# Design review: a nanobody against an FHA domain-containing protein

Target, FHA domain-containing protein: MSVTFVMEFSDGQRVESSGSGVVGRNPVVHTPGTEFDDPASVELITVADDAKSVSRTHLAFGRYDDVFWVMDLGSANGTTITYPGEGTFACDPNTRHEVDPGSIVRFGNSSFVLSRR

Starting nanobody, numbered sequentially along the chain: EVQVVESGGGLVQPGGSLRLSCAASGFTFSFSGYTVAWYRQAPGNQHERVAIITFSGKTRYRDSVKGRFTISRDNAKNTGYLQMNSLKSEDTAVYYCATAFHGDSEPPDGRRYWGQGTQVTVSS

In silico complex, binder last:
Amino acid sequence: MSVTFVMEFSDGQRVESSGSGVVGRNPVVHTPGTEFDDPASVELITVADDAKSVSRTHLAFGRYDDVFWVMDLGSANGTTITYPGEGTFACDPNTRHEVDPGSIVRFGNSSFVLSRR
Amino acid sequence: EVQVVESGGGLVQPGGSLRLSCAASGFTFSFSGYTVAWYRQAPGNQHERVAIITFSGKTRYRDSVKGRFTISRDNAKNTGYLQMNSLKSEDTAVYYCATAFHGDSEPPDGRRYWGQGTQVTVSS
Repeated sequence: MSVTFVMEFSDGQRVESSGSGVVGRNPVVHTPGTEFDDPASVELITVADDAKSVSRTHLAFGRYDDVFWVMDLGSANGTTITYPGEGTFACDPNTRHEVDPGSIVRFGNSSFVLSRR
Repeated sequence: EVQVVESGGGLVQPGGSLRLSCAASGFTFSFSGYTVAWYRQAPGNQHERVAIITFSGKTRYRDSVKGRFTISRDNAKNTGYLQMNSLKSEDTAVYYCATAFHGDSEPPDGRRYWGQGTQVTVSS
């Protein structure tokens, strides 16, 4: 049975994903520091960001098994993850960090809440 | 085949200390590239993550154990550790070690590896 993750963005977007992709103000598939197995299947998620607080390609996401991960791609304002009961942690750039369902991923003035179905 | 074995649990009085060990073997890749995490489960509760140490040495802790527990690793011994100080009755649980490969790549076979657990009981 395939696991589906749901990202509910602060701009109102709700994205269901069972694969990988990138998030940003104007994201592109070929981003230094990421190697996707199949670039044609990479999901591009554009978030509204009038204040330009979100980098063009800010973070990558993906999964292995039942586990969702994010990777900050050297963004100007960074990426943080707030884990239920563990507080808020700043992501190291270009390093995958696992994200639990119920966590909030913040990047610039934007965010998404992760859930799993 | 990858195996993870926890040890070091036992009975201790409130305010006491224990050091849990997580011995890992059977990895195709160097242990130093794995993230090590400790989880615990008390009767009637779900598993909760207690601490995690990444391949680069960055640590995270559950709020309820911050300042009392310290996660560490000895890559030469393929072993992770959880030093538990100032133990409280609410720390009573079975403690589990888990590993996953998290350097710049996903785990080799897409799986986490879990141990069988070690009992920690804090009571007077």

All structures and binding effects described here are computed predictions, and none has been measured.

## 1. Position 100

Changing A to V at position 100 gives a predicted regression from the starting design, which remains the incumbent. Binder A100, in CDR3, only grazes target Y64 and E98, and the V candidate cannot be placed reliably on the target. A branched side chain may need more room than this spot offers.

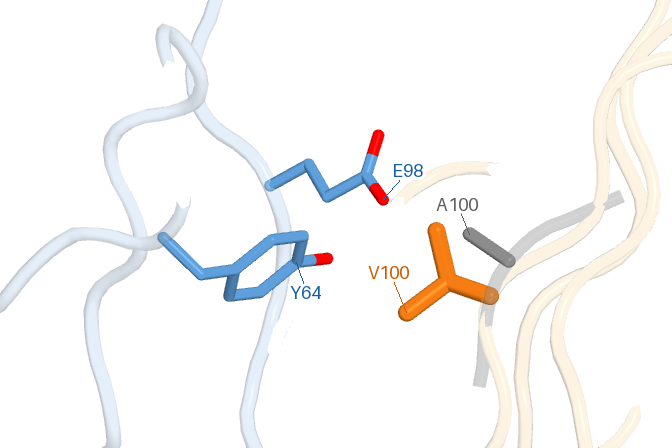
A to V at position 100 beside target Y64 and E98, with the old side chain gray, the new one orange and target residues blue. In every panel, a dashed line is a polar contact in that particular model; the text goes by what most predictions agree on, which may be fewer bonds.

## 2. Positions 59 and 110

With T to L at position 59 and G to R at position 110, binding is expected to be looser than the incumbent's. Binder T59 in CDR2 brushes target F89, while G110 in CDR3 brushes target Y64 and D65. The candidate's pose is uncertain. Losing glycine could restrict the loop, but neither change is tested alone.

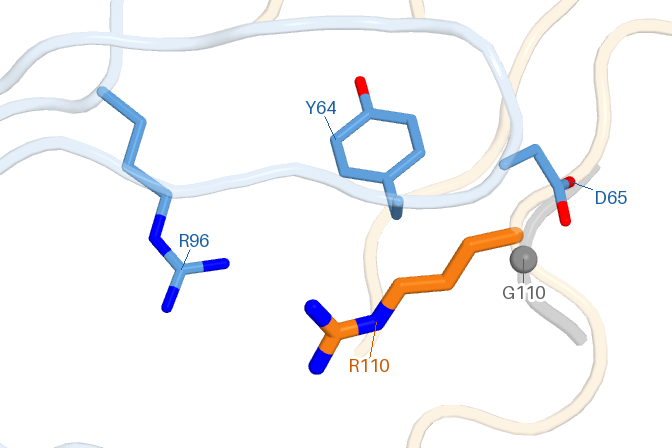
G to R at position 110, with target Y64, D65 and R96.

## 3. Positions 60 and 103

The candidate with R to Y at position 60 and G to Y at position 103 is predicted to bind far less strongly. Binder R60 in CDR2 rests against target Y83 and F89 and forms a salt bridge with E86. Binder G103 in CDR3 lightly meets target R96. No dependable pose emerges. Tyrosine cannot replace the positive charge, a plausible cost, though bulk at 103 may also contribute.

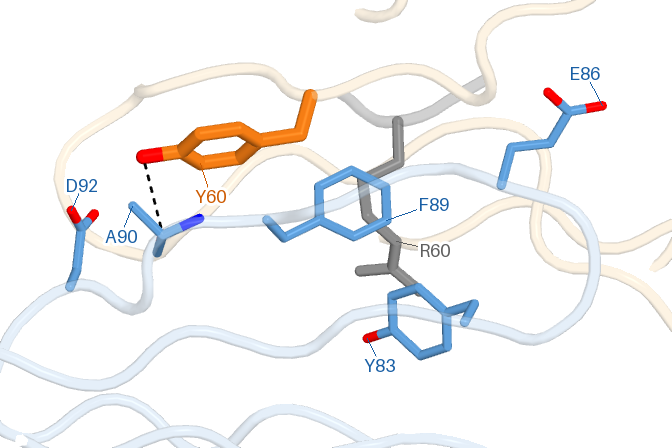
R to Y at position 60, with target Y83, E86 and F89.

## 4. Positions 107 and 112

P to H at position 107 and R to S at position 112 make a worse predicted binder. Both sit in CDR3, where P107 skims target Y64 and R112 forms a salt bridge with target E98. The new contacts are unresolved. Short, neutral serine cannot keep that bridge, and replacing proline may also loosen the loop.

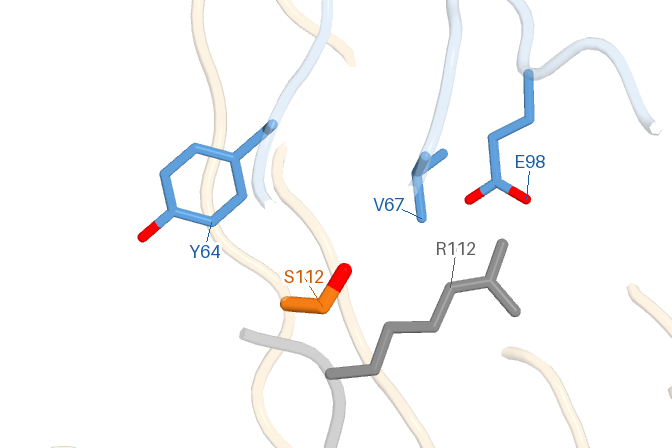
R to S at position 112, with target Y64, V67 and E98.

## 5. Positions 106 and 111

Changing E to R at position 106 and R to Y at position 111 is a computed step down from the incumbent. In the binder's CDR3, E106 has no persistent target contact and R111 only just reaches target D65. The candidate has no trustworthy placement, and these sparse contacts do not explain the loss.

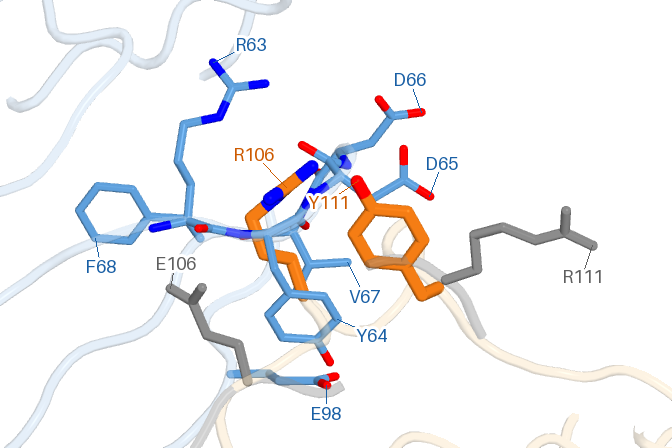
E to R at position 106 and R to Y at position 111, overlaid on the incumbent's pose near target Y64, D65 and E98.

## 6. Position 33

With G to L at position 33, modelled binding is looser than the incumbent's. Binder G33 in CDR1 makes no lasting contact with the target, and the candidate's position on the target is unclear. Any effect may be indirect, perhaps through a loop shape that needs glycine.

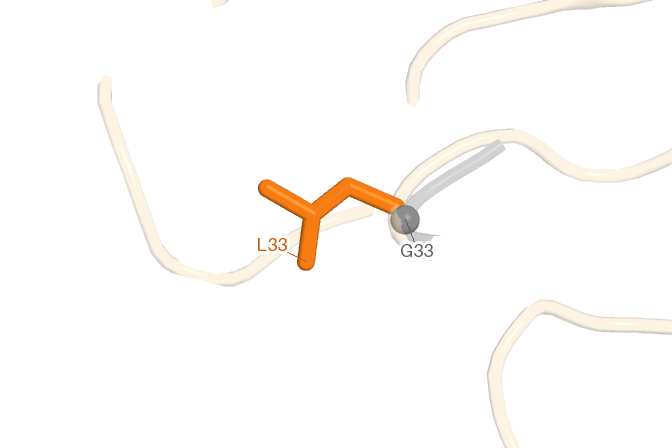
G to L at binder position 33, overlaid on the incumbent's pose, with no target residue close enough to draw.

## 7. Position 61

The candidate with Y to T at position 61 is predicted to bind about as strongly as the incumbent. Either side chain at this CDR2 position makes only glancing contact with target E86, so the ring appears dispensable. Binder T54 gains packing against target F89 without a clear net benefit, and the change is not carried forward.

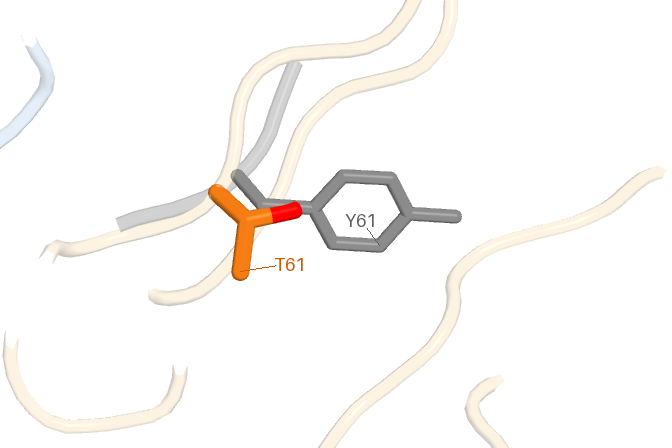
Y to T at position 61, with no target residue near enough to show.

## 8. Positions 60 and 110

R to Y at position 60 and G to D at position 110 make a far worse predicted binder. Binder R60 again gives up its charge pairing with target E86, and no reliable pose results. Position 110 lies by target Y64 and D65, where an added acid could be repelled. Both candidates with Y60 fall steeply, which suggests that R60 matters, although each also replaces a CDR3 glycine.

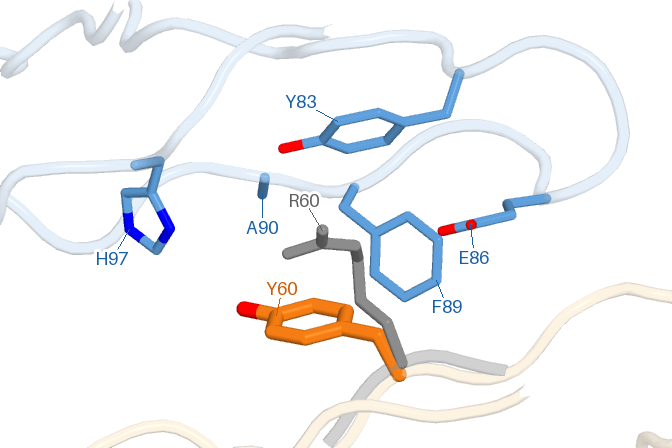
R to Y at position 60, overlaid on the incumbent's pose beside target Y83, E86 and F89.

## 9. Position 102

Changing H to T at position 102 gives a predicted improvement, and this candidate becomes the incumbent. Binder H102 in CDR3 hydrogen-bonds to target Y64 and E98 and leans against E98. T102 instead makes a backbone-to-backbone hydrogen bond with target R96. The smaller side chain may let CDR3 approach the main chain of this target loop. Binder T54 also gains packing on target F89, but that contact brings no clear benefit in candidate 7.

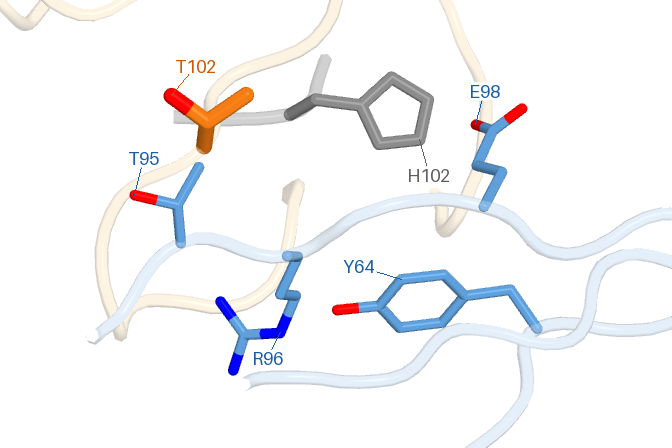
H to T at position 102, with target Y64, T95, R96 and E98.

## 10. Positions 56 and 103

With S to T at position 56 and G to H at position 103, binding is expected to be far looser than the incumbent's. Binder S56 in CDR2 hydrogen-bonds to target D92, and binder G103 grazes target M71 and R96. The candidate cannot be positioned with confidence. Threonine keeps a hydroxyl but adds a branch, and histidine adds a ring, so crowding at either site is possible.

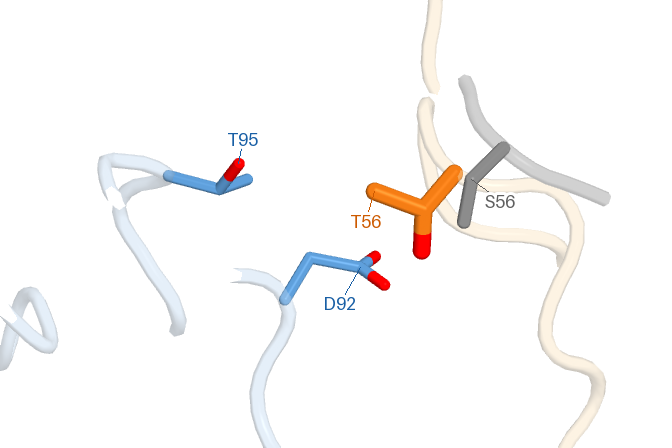
S to T at position 56, overlaid on the incumbent's pose beside target D92 and T95.

## 11. Positions 58 and 104

The candidate with K to V at position 58 and D to E at position 104 is predicted to bind less strongly. Binder K58 in CDR2 lies against target F89 and D92, hydrogen-bonds to the A90 backbone and forms a salt bridge with D92. In CDR3, the D104 backbone hydrogen-bonds to target R96. The new pose is uncertain, but valine lacks lysine's reach and charge, making it the likelier cause.

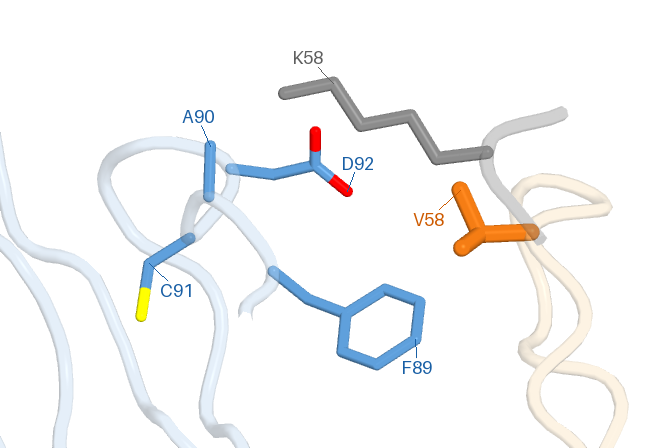
K to V at position 58, with target F89, A90 and D92.

## 12. Positions 104 and 106

D to A at position 104 and E to I at position 106 make a better predicted binder, and both join T102 in the incumbent. Binder position 104 trades its backbone hydrogen bond to target R96 for packing against target N94. Position 106 only brushes R96, before and after. Removing acids from CDR3 may suit a surface that carries target E35 and E98, but the two contributions cannot be separated.

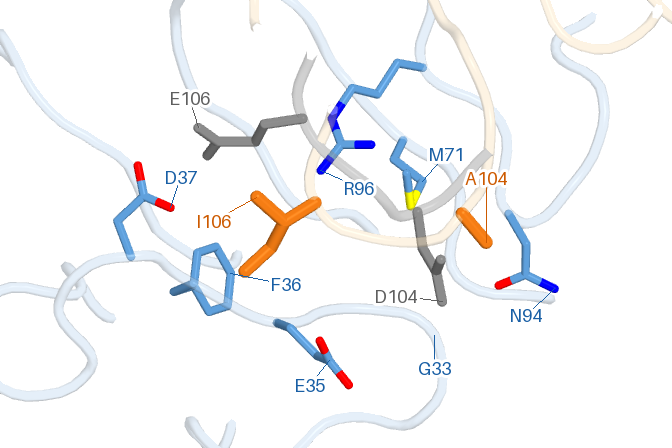
D to A at position 104 and E to I at position 106, with target G33, E35, M71, N94 and R96.

## 13. Positions 56 and 100

Changing S to M at position 56 and A to K at position 100 gives a large predicted regression from the incumbent. Methionine removes the binder hydroxyl that bonds to target D92. Lysine might seem suited to target E98, which binder A100 lightly touches along with Y64, yet no convincing pose appears. Together with candidates 1 and 10, this suggests that both positions prefer small residues, although position 56 is never changed alone.

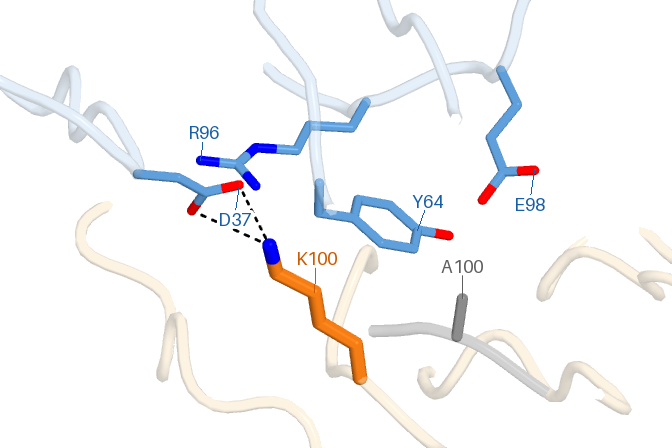
A to K at position 100, with target D37, Y64, R96 and E98.

## 14. Positions 55 and 108

With F to S at position 55 and P to F at position 108, modelled binding is far tighter, and both changes enter the incumbent. Binder F55 in CDR2 packs against target T95, which S55 scarcely reaches. In CDR3, P108 has no stable target contact, whereas F108 rests on target R96. Elsewhere, binder A104 gains packing on target G33, and binder R60 loses its packing on target F89.

Aromatic rings pair well with the flat, charged end of arginine, so F108 offers a plausible explanation. The smaller S55 could also help CDR2 settle, and neither change can take sole credit.

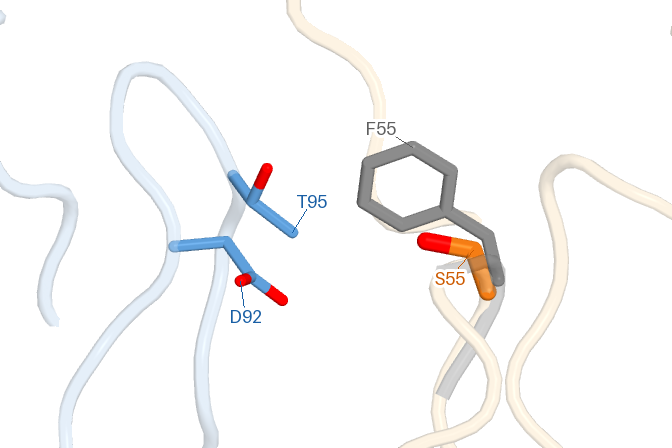
F to S at position 55, with target D92 and T95.

## 15. Position 102

The candidate with T to L at position 102 is predicted to bind less strongly, so the incumbent stays. Binder L102 keeps the backbone bond with target R96 and adds packing on R96 and E98. Binder R60 regains target F89, and binder R111 settles against target Y64. However, binder A104 loses its packing on target G33 and M71. Leucine, like histidine, may be too large for the loop's best fit, whatever contacts it adds.

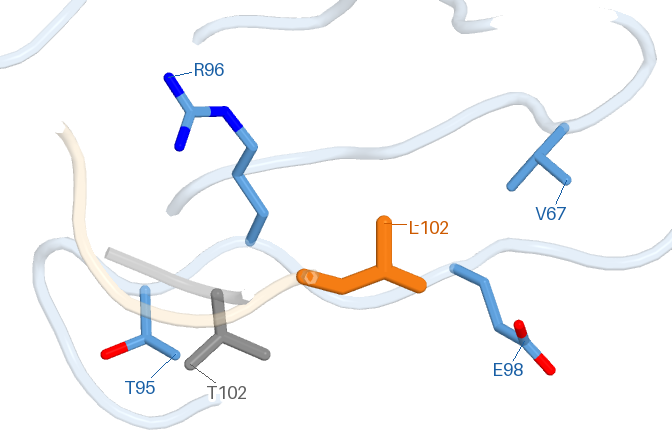
T to L at position 102, with target V67, T95, R96 and E98.

## Final design and target preferences

Candidate 14 ranks best overall, with predicted binding far better than the starting design's and a confidently modelled interface. It differs from the start by carrying S55, T102, A104, I106 and F108.

Final sequence: EVQVVESGGGLVQPGGSLRLSCAASGFTFSFSGYTVAWYRQAPGNQHERVAIITSSGKTRYRDSVKGRFTISRDNAKNTGYLQMNSLKSEDTAVYYCATAFTGASIPFDGRRYWGQGTQVTVSS

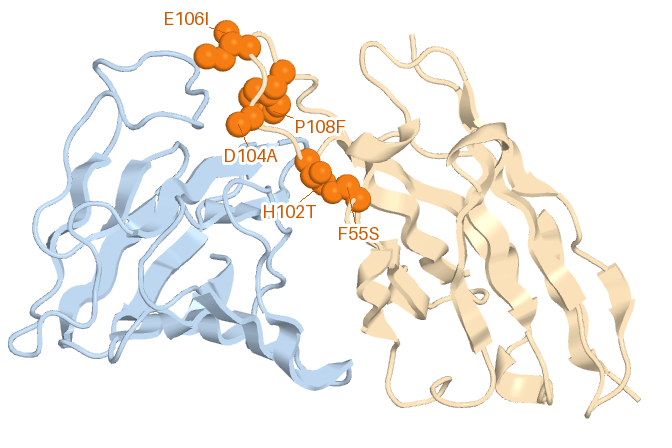
The final complex, with the target pale blue, the binder pale orange and side chains that differ from the start as orange spheres.

The predictions favor long, positively charged binder side chains facing the target's acids. Framework R49 pairs with target E86 and D100, K58 with target D92, R60 with target E86, and R112 with target E98. The last three also pack against target F89, Y83 and V67, respectively. Around them, binder T54 rests on target F89 and the small S56 offers a hydroxyl to target D92. Framework D63 and K66 hydrogen-bond to the target backbone at G85 and E86.

In CDR3, the predictions favor small, uncharged residues followed by larger hydrophobic ones. Binder T102 and G103 engage target R96 through their backbones, and A104 fits against target G33 and M71. In the final model, aliphatic I106 packs on target E35 and aromatic F108 on target R96.

The predictions disfavor added bulk at binder positions 33 and 100, and H or L in place of T102. On the weaker evidence of paired changes, they also argue against enlarging S56, G103 or G110 and against removing the positive charge at 58, 60 or 112.